Q: The target is NifT/FixU, a small protein from Pseudomonadota, and the binder is a nanobody, numbered sequentially along its chain.

Target sequence: MKVMVRRTAKGPSIYVPKKDLEQPVVEMEHPALWGGWVRLKNGWVLDLPEMAADTRLPVTVEARRRGEE

Starting nanobody: ELQLVESGGGLVQAGGSLTVSCAASGRIDKNYAVGWSRQAPGKERELVAGIFGGDLLFYADTVKGRFTISRDNAKNTLYLQMNSLKPEDTAMYYCAAVNSGAGYGYKFYWGQGTQVTVSG

The two are predicted to dock like this:
Amino acid sequence: MKVMVRRTAKGPSIYVPKKDLEQPVVEMEHPALWGGWVRLKNGWVLDLPEMAADTRLPVTVEARRRGEE
Amino acid sequence: ELQLVESGGGLVQAGGSLTVSCAASGRIDKNYAVGWSRQAPGKERELVAGIFGGDLLFYADTVKGRFTISRDNAKNTLYLQMNSLKPEDTAMYYCAAVNSGAGYGYKFYWGQGTQVTVSG
């Protein structure tokens, strides 16, 4: 699914344009946004693609929501 | 090879404060995402605080408002100030750094950890 990874005053957040849904990231697999999973405040878990550590935000990427095939 | 060494752990009473430090053997300011993870016995390692993209801060909900991550780029040192400590914060605290490779080759660097034990 396409998601926008955003910078906010409270940390990274995920915006899903097709649903007009924005959720803060509340848990992460490791100390990088990219190449691991993130948990959103609504309970969603997304697998984020590998990207450069200095990738400027916001950026739109293809992510896999766990539980969706 | 980047090396990370944590220090400052110890025994502290509930409600107390502690600062842990992470000394890096090299520069970790702009090509690295950095953070603190913790692992309690019988639990998986969890990221509690991170600094991404230069200055974007992340805190796990379980520590938000109590913990503050910071770094001193001149000293290549990462800090975690922990306030209002709870017994649930008892864990081995690991400093971590991740550089990016172009398209792959992510390298994760972890310290050996510093033990924080919160009694009470």

Where do they meet?

A: The site on the target spans strands and loops: R7 and the region around P12, the stretch from V25 to G35, and a loop including E50 to D54. All structures and binding changes here are computational predictions, with no measurement behind them.

Q: What does Y to G at position 104, in CDR3, do?

A: It is predicted to be neutral, so the starting nanobody remains the baseline, the best design so far and the one each edit is made on. Either residue only grazes target E50, so the ring has little contact to lose.

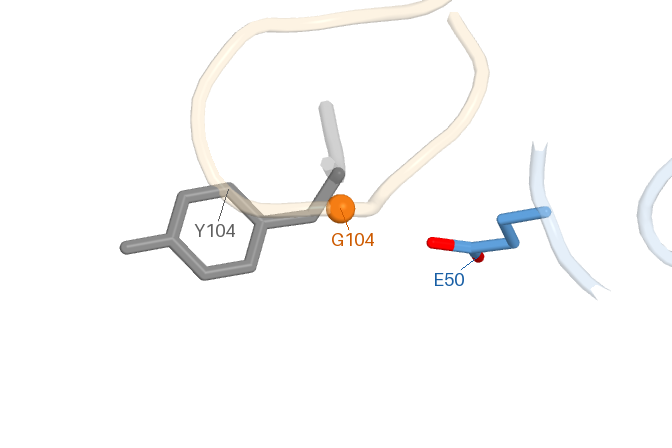
Y to G at position 104, with the old side chain gray, the new residue orange and target E50 blue. The close-ups each come from a single predicted structure, whose polar contacts are dashed; the text follows the consensus of the predictions, so the two can differ.

Q: And L to S at position 57, in CDR2?

A: It ranks about level with the baseline and is not kept. Leucine only brushes target K10, G11 and P12, and serine still brushes the latter two, suggesting a peripheral position.

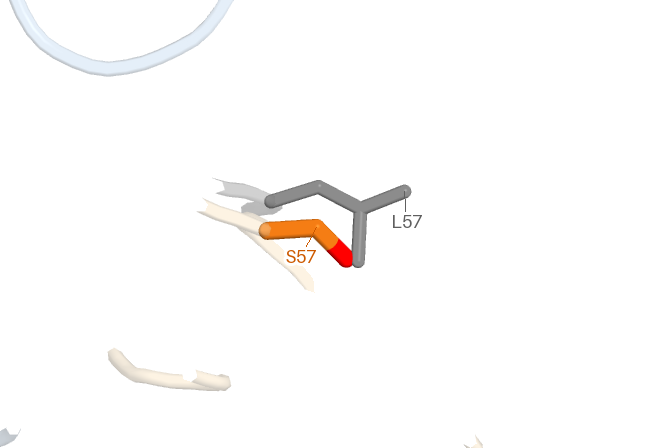
L to S at position 57, with no target residue near enough to draw.

Q: What about F to R at position 58, in CDR2?

A: This design scores far below the baseline. Phenylalanine lies against target P12 and V25 through M28, a largely hydrophobic patch that probably suits a charged side chain poorly. The variant cannot be placed reliably, so its contacts are unknown.

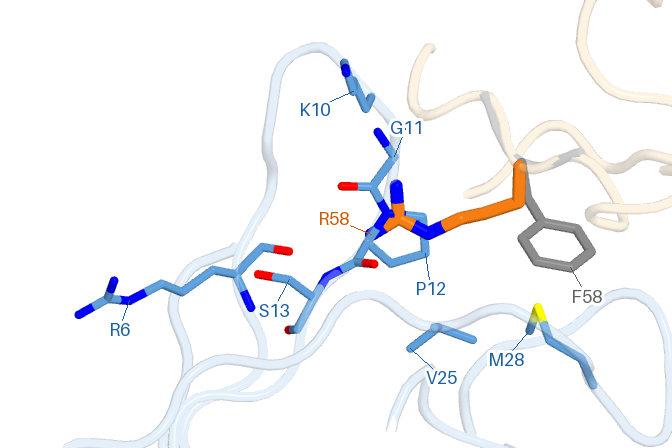
F to R at position 58, laid onto the earlier pose, near target P12, V25 and M28.

Q: How does Y to R at position 106, in CDR3, fare?

A: It is predicted to boost binding greatly and becomes the baseline. Tyrosine rests on target W34 and M51, hydrogen bonding to the M51 backbone. Arginine instead forms a salt bridge with target E50 and hydrogen bonds to H30 and the backbone of W34 and G35. Its charge and multiple donors seem well matched to these partners. Binder S100 also gains hydrogen bonds to the target backbone.

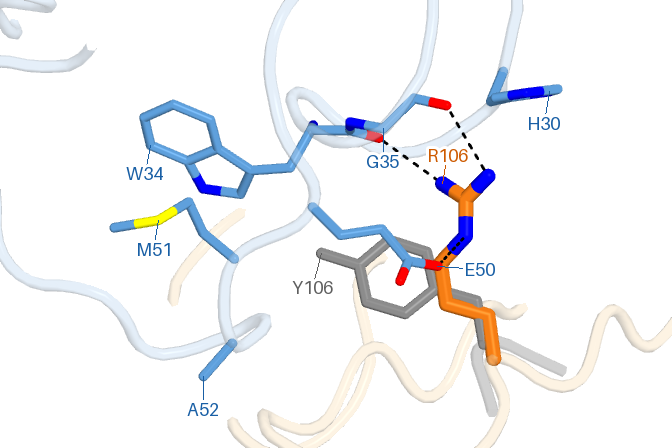
Y to R at position 106, with target H30, W34, G35, E50 and M51.

Q: Suppose G to I at position 53, in CDR2, comes with V to F at position 98, in CDR3?

A: The pair ranks far lower. In the baseline, binder G53 makes a backbone hydrogen bond with target A53, and binder V98 sits against target P31 and A32. The variant has no dependable placement. Crowding is plausible, but neither edit can be singled out.

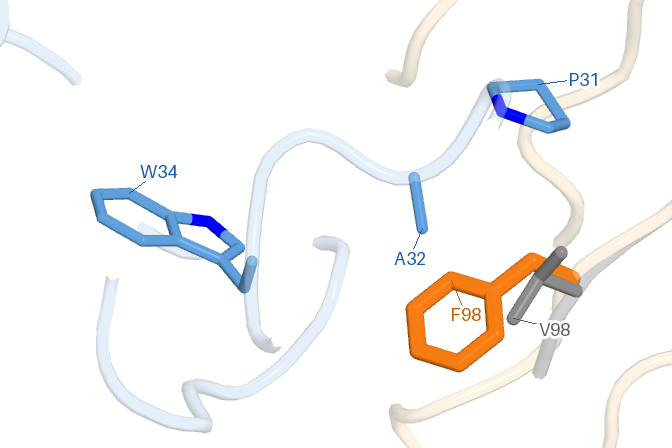
V to F at position 98, with target P31, A32 and W34.

Q: What does Y to G at position 104 do with binder R106 present?

A: Here it is predicted to be beneficial, and it joins the baseline. Tyrosine has no stable target contact, glycine just skims target E50, and binder R106 loses its hydrogen bond to target H30. These contacts do not explain the gain, but the same edit evidently fares differently in a different background.

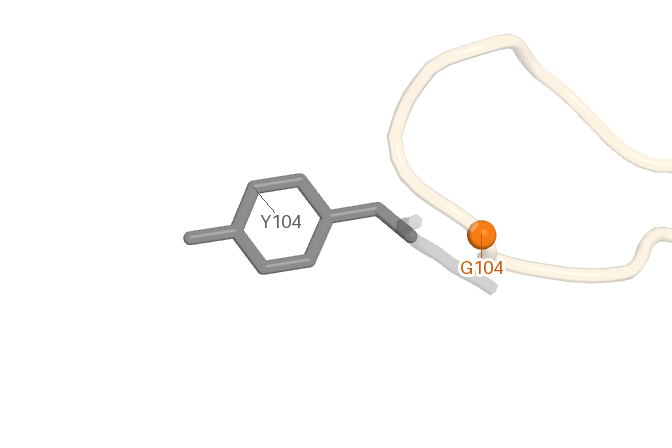
Y to G at position 104, with no target residue close enough to show.

Q: And S to I at position 100, in CDR3?

A: It is predicted to diminish binding sharply. Serine touches target A52 and hydrogen bonds to the backbone of M51 and A53. Isoleucine, with no hydroxyl, only leans on target A53, and binder R106 and W110 lose packing too. A small polar residue seems to fit this loop better.

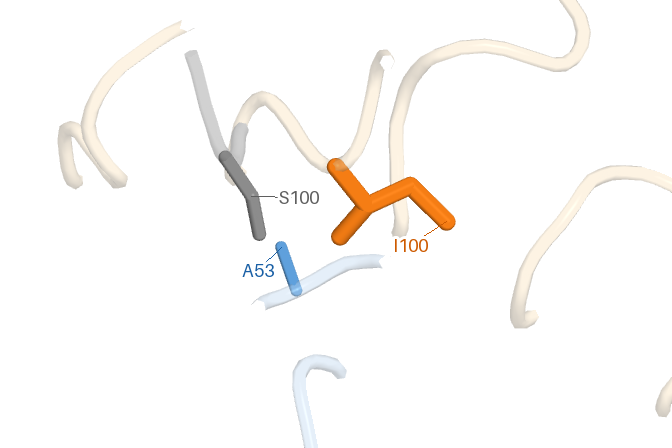
S to I at position 100 beside target A53, with the old binder laid onto the new pose.

Q: What about F to R at position 108, in CDR3?

A: The design ranks much lower. Arginine keeps the contact with target H30 and adds a hydrogen bond to it. However, binder S100 loses its bond to target M51, and binder R106 its packing against target E50, which may outweigh the addition.

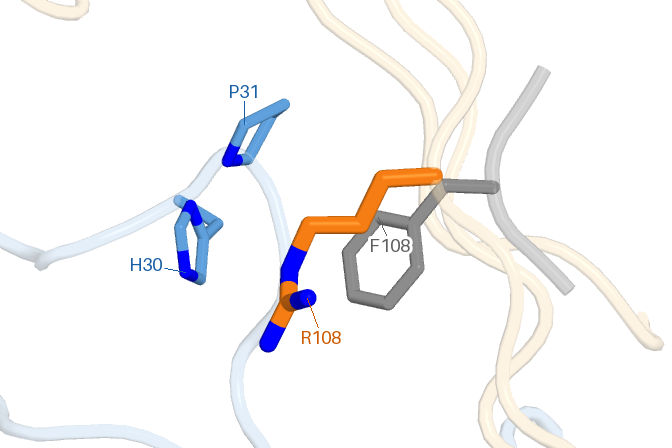
F to R at position 108, with target H30 and P31.

Q: How about L to G at position 56, in CDR2?

A: It scores below the baseline. Leucine covers target R7, G11 and P12, whereas glycine hardly reaches R7. Binder F52 also shifts from target M28, P31 and A32 to P12 and L57, so the leucine may help position that ring.

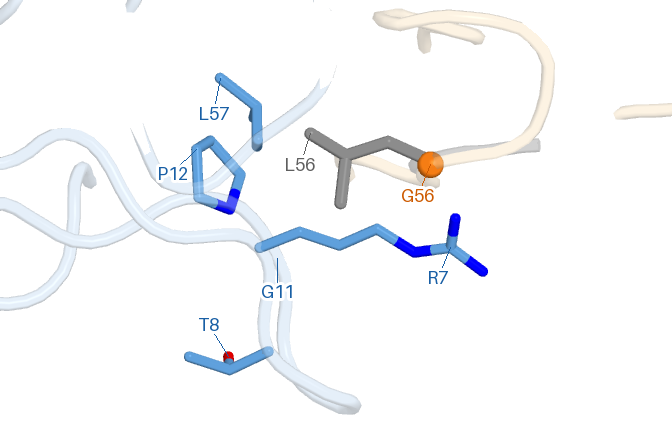
L to G at position 56, with target R7, G11, P12 and L57.

Q: What comes of D to E at position 55, in CDR2, plus S to M at position 100?

A: Together they are predicted to be strongly deleterious. The longer glutamate keeps the charge but loses aspartate's salt bridge with target R7. Methionine trades serine's hydrogen bonds for packing against target A32 and A53. Either loss could matter.

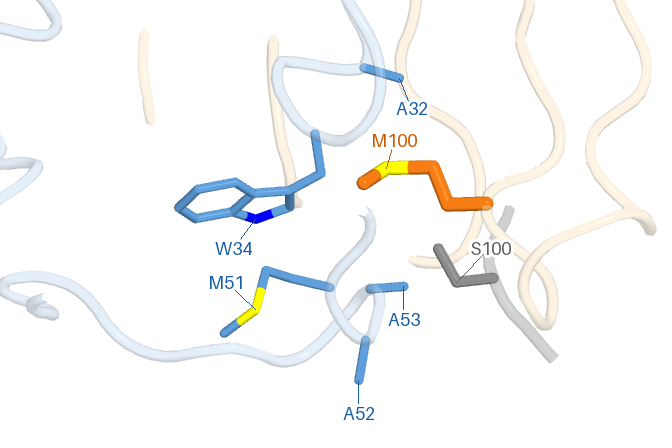
S to M at position 100, with target A32, M51, A52 and A53.

Q: And G to R at position 53?

A: That scores far below the baseline. Glycine lightly touches target A53. Arginine hydrogen bonds to the backbone of target D54 but lies against the positive target R56, and binder D55 loses its salt bridge with target R7. Charge repulsion and added bulk are likely costs.

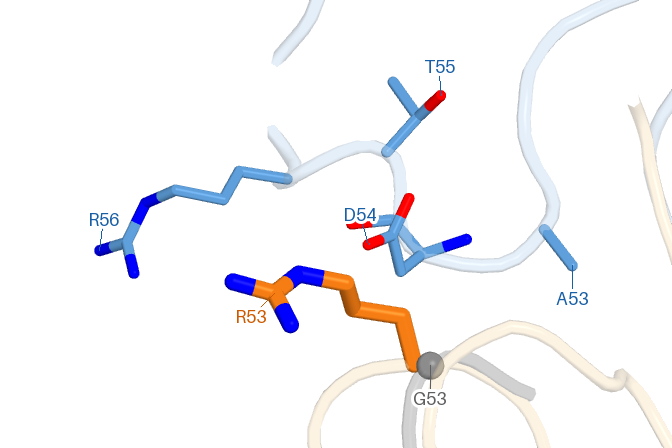
G to R at position 53, with target A53, D54 and R56.

Q: What does F to W at position 52, in CDR2, do?

A: It is predicted to diminish binding greatly. Phenylalanine nestles against target M28, P31, A32 and L33. Tryptophan hydrogen bonds to the target A32 backbone and reaches W34 and L57, but leaves M28 and P31. Binder A96, S100 and R106 also lose contacts, suggesting that the larger ring disturbs the wider fit.

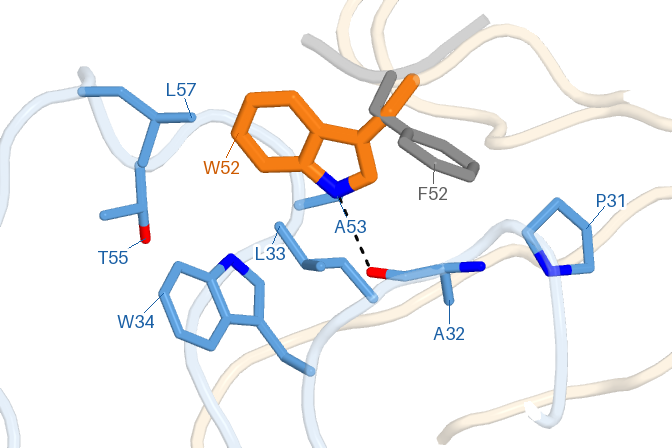
F to W at position 52, with target P31, A32, L33, W34 and L57.

Q: How do V to I at position 98 and F to Y at position 108 fare together?

A: They rank far lower. Isoleucine retains the contacts with target P31 and A32, and tyrosine stays on target H30 while adding a hydrogen bond. The contacts neither account for the drop nor reveal which edit causes it.

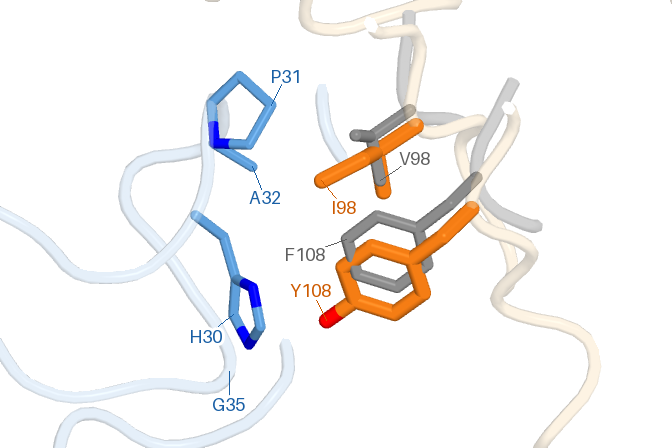
V to I at position 98 and F to Y at position 108, with target H30, P31 and A32.

Q: What about N to S at position 31 with V to L at position 34, both in CDR1?

A: This design scores above the baseline, and both edits are carried forward. Asparagine skims target A53 and D54, serine only A53, and both valine and leucine scarcely reach target P31. Such faint contacts leave the gain unexplained, and neither edit can take the credit alone.

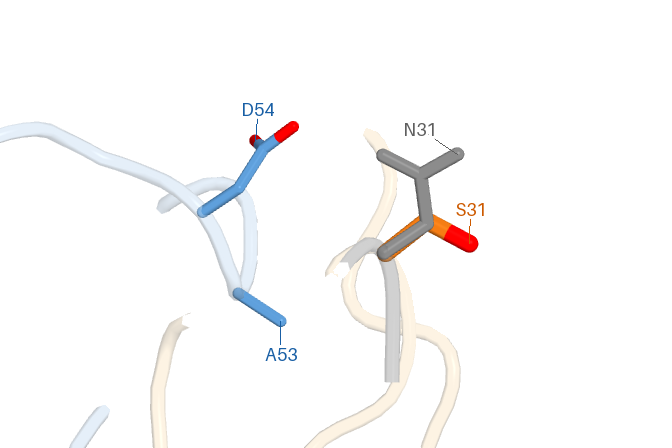
N to S at position 31, with target A53 and D54.

Q: And R to K at position 106?

A: It is predicted to be deleterious. Lysine preserves the salt bridge with target E50 and the hydrogen bond to the G35 backbone, but loses the bond to W34 and the packing against G35. Arginine's broad, multi-donor tip apparently offers more than charge.

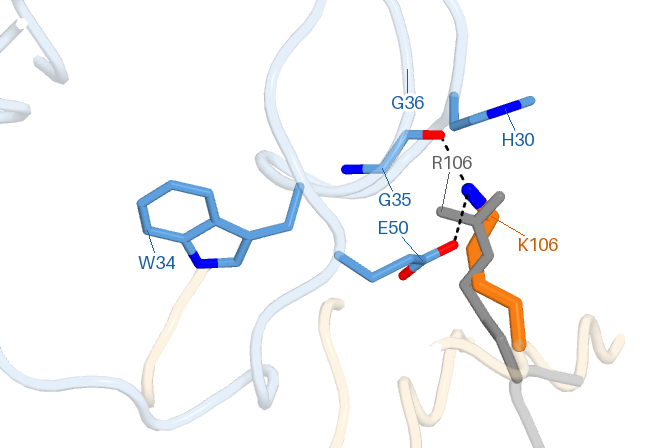
R to K at position 106, with target W34, G35 and E50.

Q: How does F to W at position 58 compare?

A: It is predicted to be neutral, so phenylalanine stays. Tryptophan covers much the same patch, keeping target P12, V26 and M28, adding E27 and hydrogen bonding to the V25 backbone. This surface seems to accept either aromatic ring.

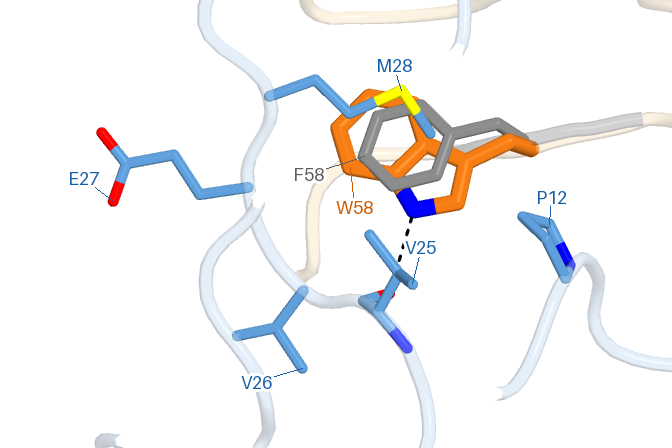
F to W at position 58, with target P12 and V25 through M28.

Q: What happens with F to T at position 52?

A: The design ranks far below the baseline. Threonine hydrogen bonds to the target P31 backbone but gives up the ring's packing against M28, P31, A32 and L33. Taken with the tryptophan result, this suggests a space closely matched to phenylalanine.

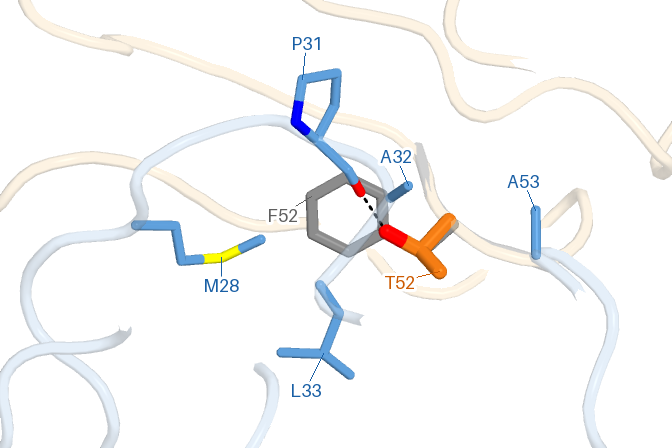
F to T at position 52, with target M28, P31, A32 and L33.

Q: And K to R at position 30, in CDR1, with S to K at position 100?

A: The pair ranks lower. Either residue at binder position 30 rests on target D54, while lysine at 100 loses serine's contact with target A52 and finds no lasting partner. That points toward position 100, though the edits are not separated.

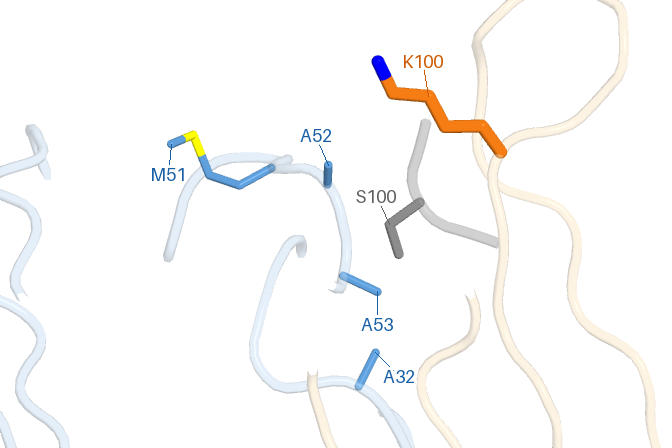
S to K at position 100, with target A32, M51, A52 and A53.

Q: What about A to W at position 33, in CDR1?

A: It is predicted to be highly deleterious. Alanine sits against target A32, and tryptophan extends to target W34 and A53, hydrogen bonding to the latter's backbone. But binder G53 loses its own bond to target A53, and binder K30 leaves target D54. The bulky ring may displace its neighbors.

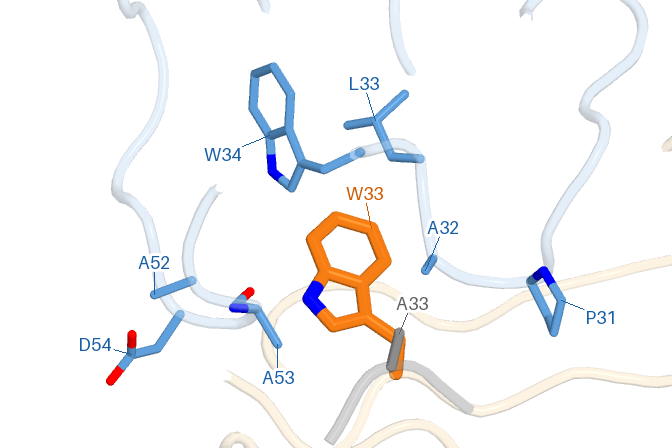
A to W at position 33, with target A32, W34, A53 and D54.

Q: Which design ranks highest overall?

A: The one with N to S at position 31, V to L at position 34, Y to G at position 104 and Y to R at position 106. It scores far above the start, with a confidently predicted interface.

Its sequence: ELQLVESGGGLVQAGGSLTVSCAASGRIDKSYALGWSRQAPGKERELVAGIFGGDLLFYADTVKGRFTISRDNAKNTLYLQMNSLKPEDTAMYYCAAVNSGAGGGRKFYWGQGTQVTVSG

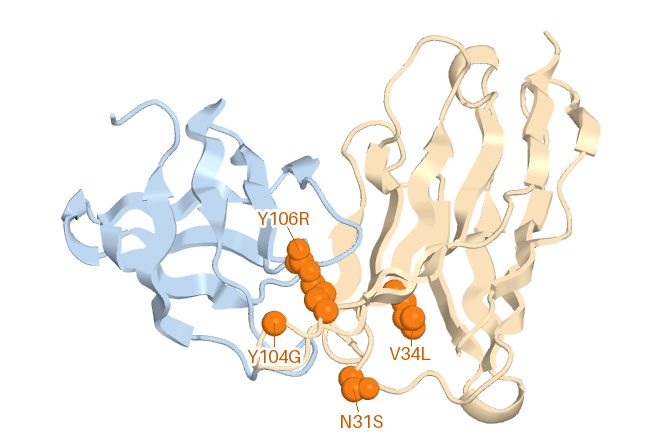
The whole complex, target pale blue and binder pale orange, with side chains that differ from the start as orange spheres.

Q: So what does this target want from a binder?

A: The predictions favor a closely fitted hydrophobic center. Binder F52 covers target M28 and P31 to L33, with binder L47, A96, V98 and W110 also gathered around target P31. They favor phenylalanine or tryptophan at binder position 58, leucine at 56 against target P12, and phenylalanine at 108 against target H30.

Around that center, they favor salt bridges from binder D55 to target R7 and from binder R106 to target E50, with arginine also bonding to the target backbone. Small residues suit binder positions 33, 53 and 100, as does glycine at 104 alongside R106. Binder S31 and L34 are favored as a pair.

They disfavor bulk at binder positions 33, 53 and 100, arginine at 58 or 108, and tryptophan or threonine at 52. In these predictions, an added hydrogen bond often fails to repay the contacts lost around it.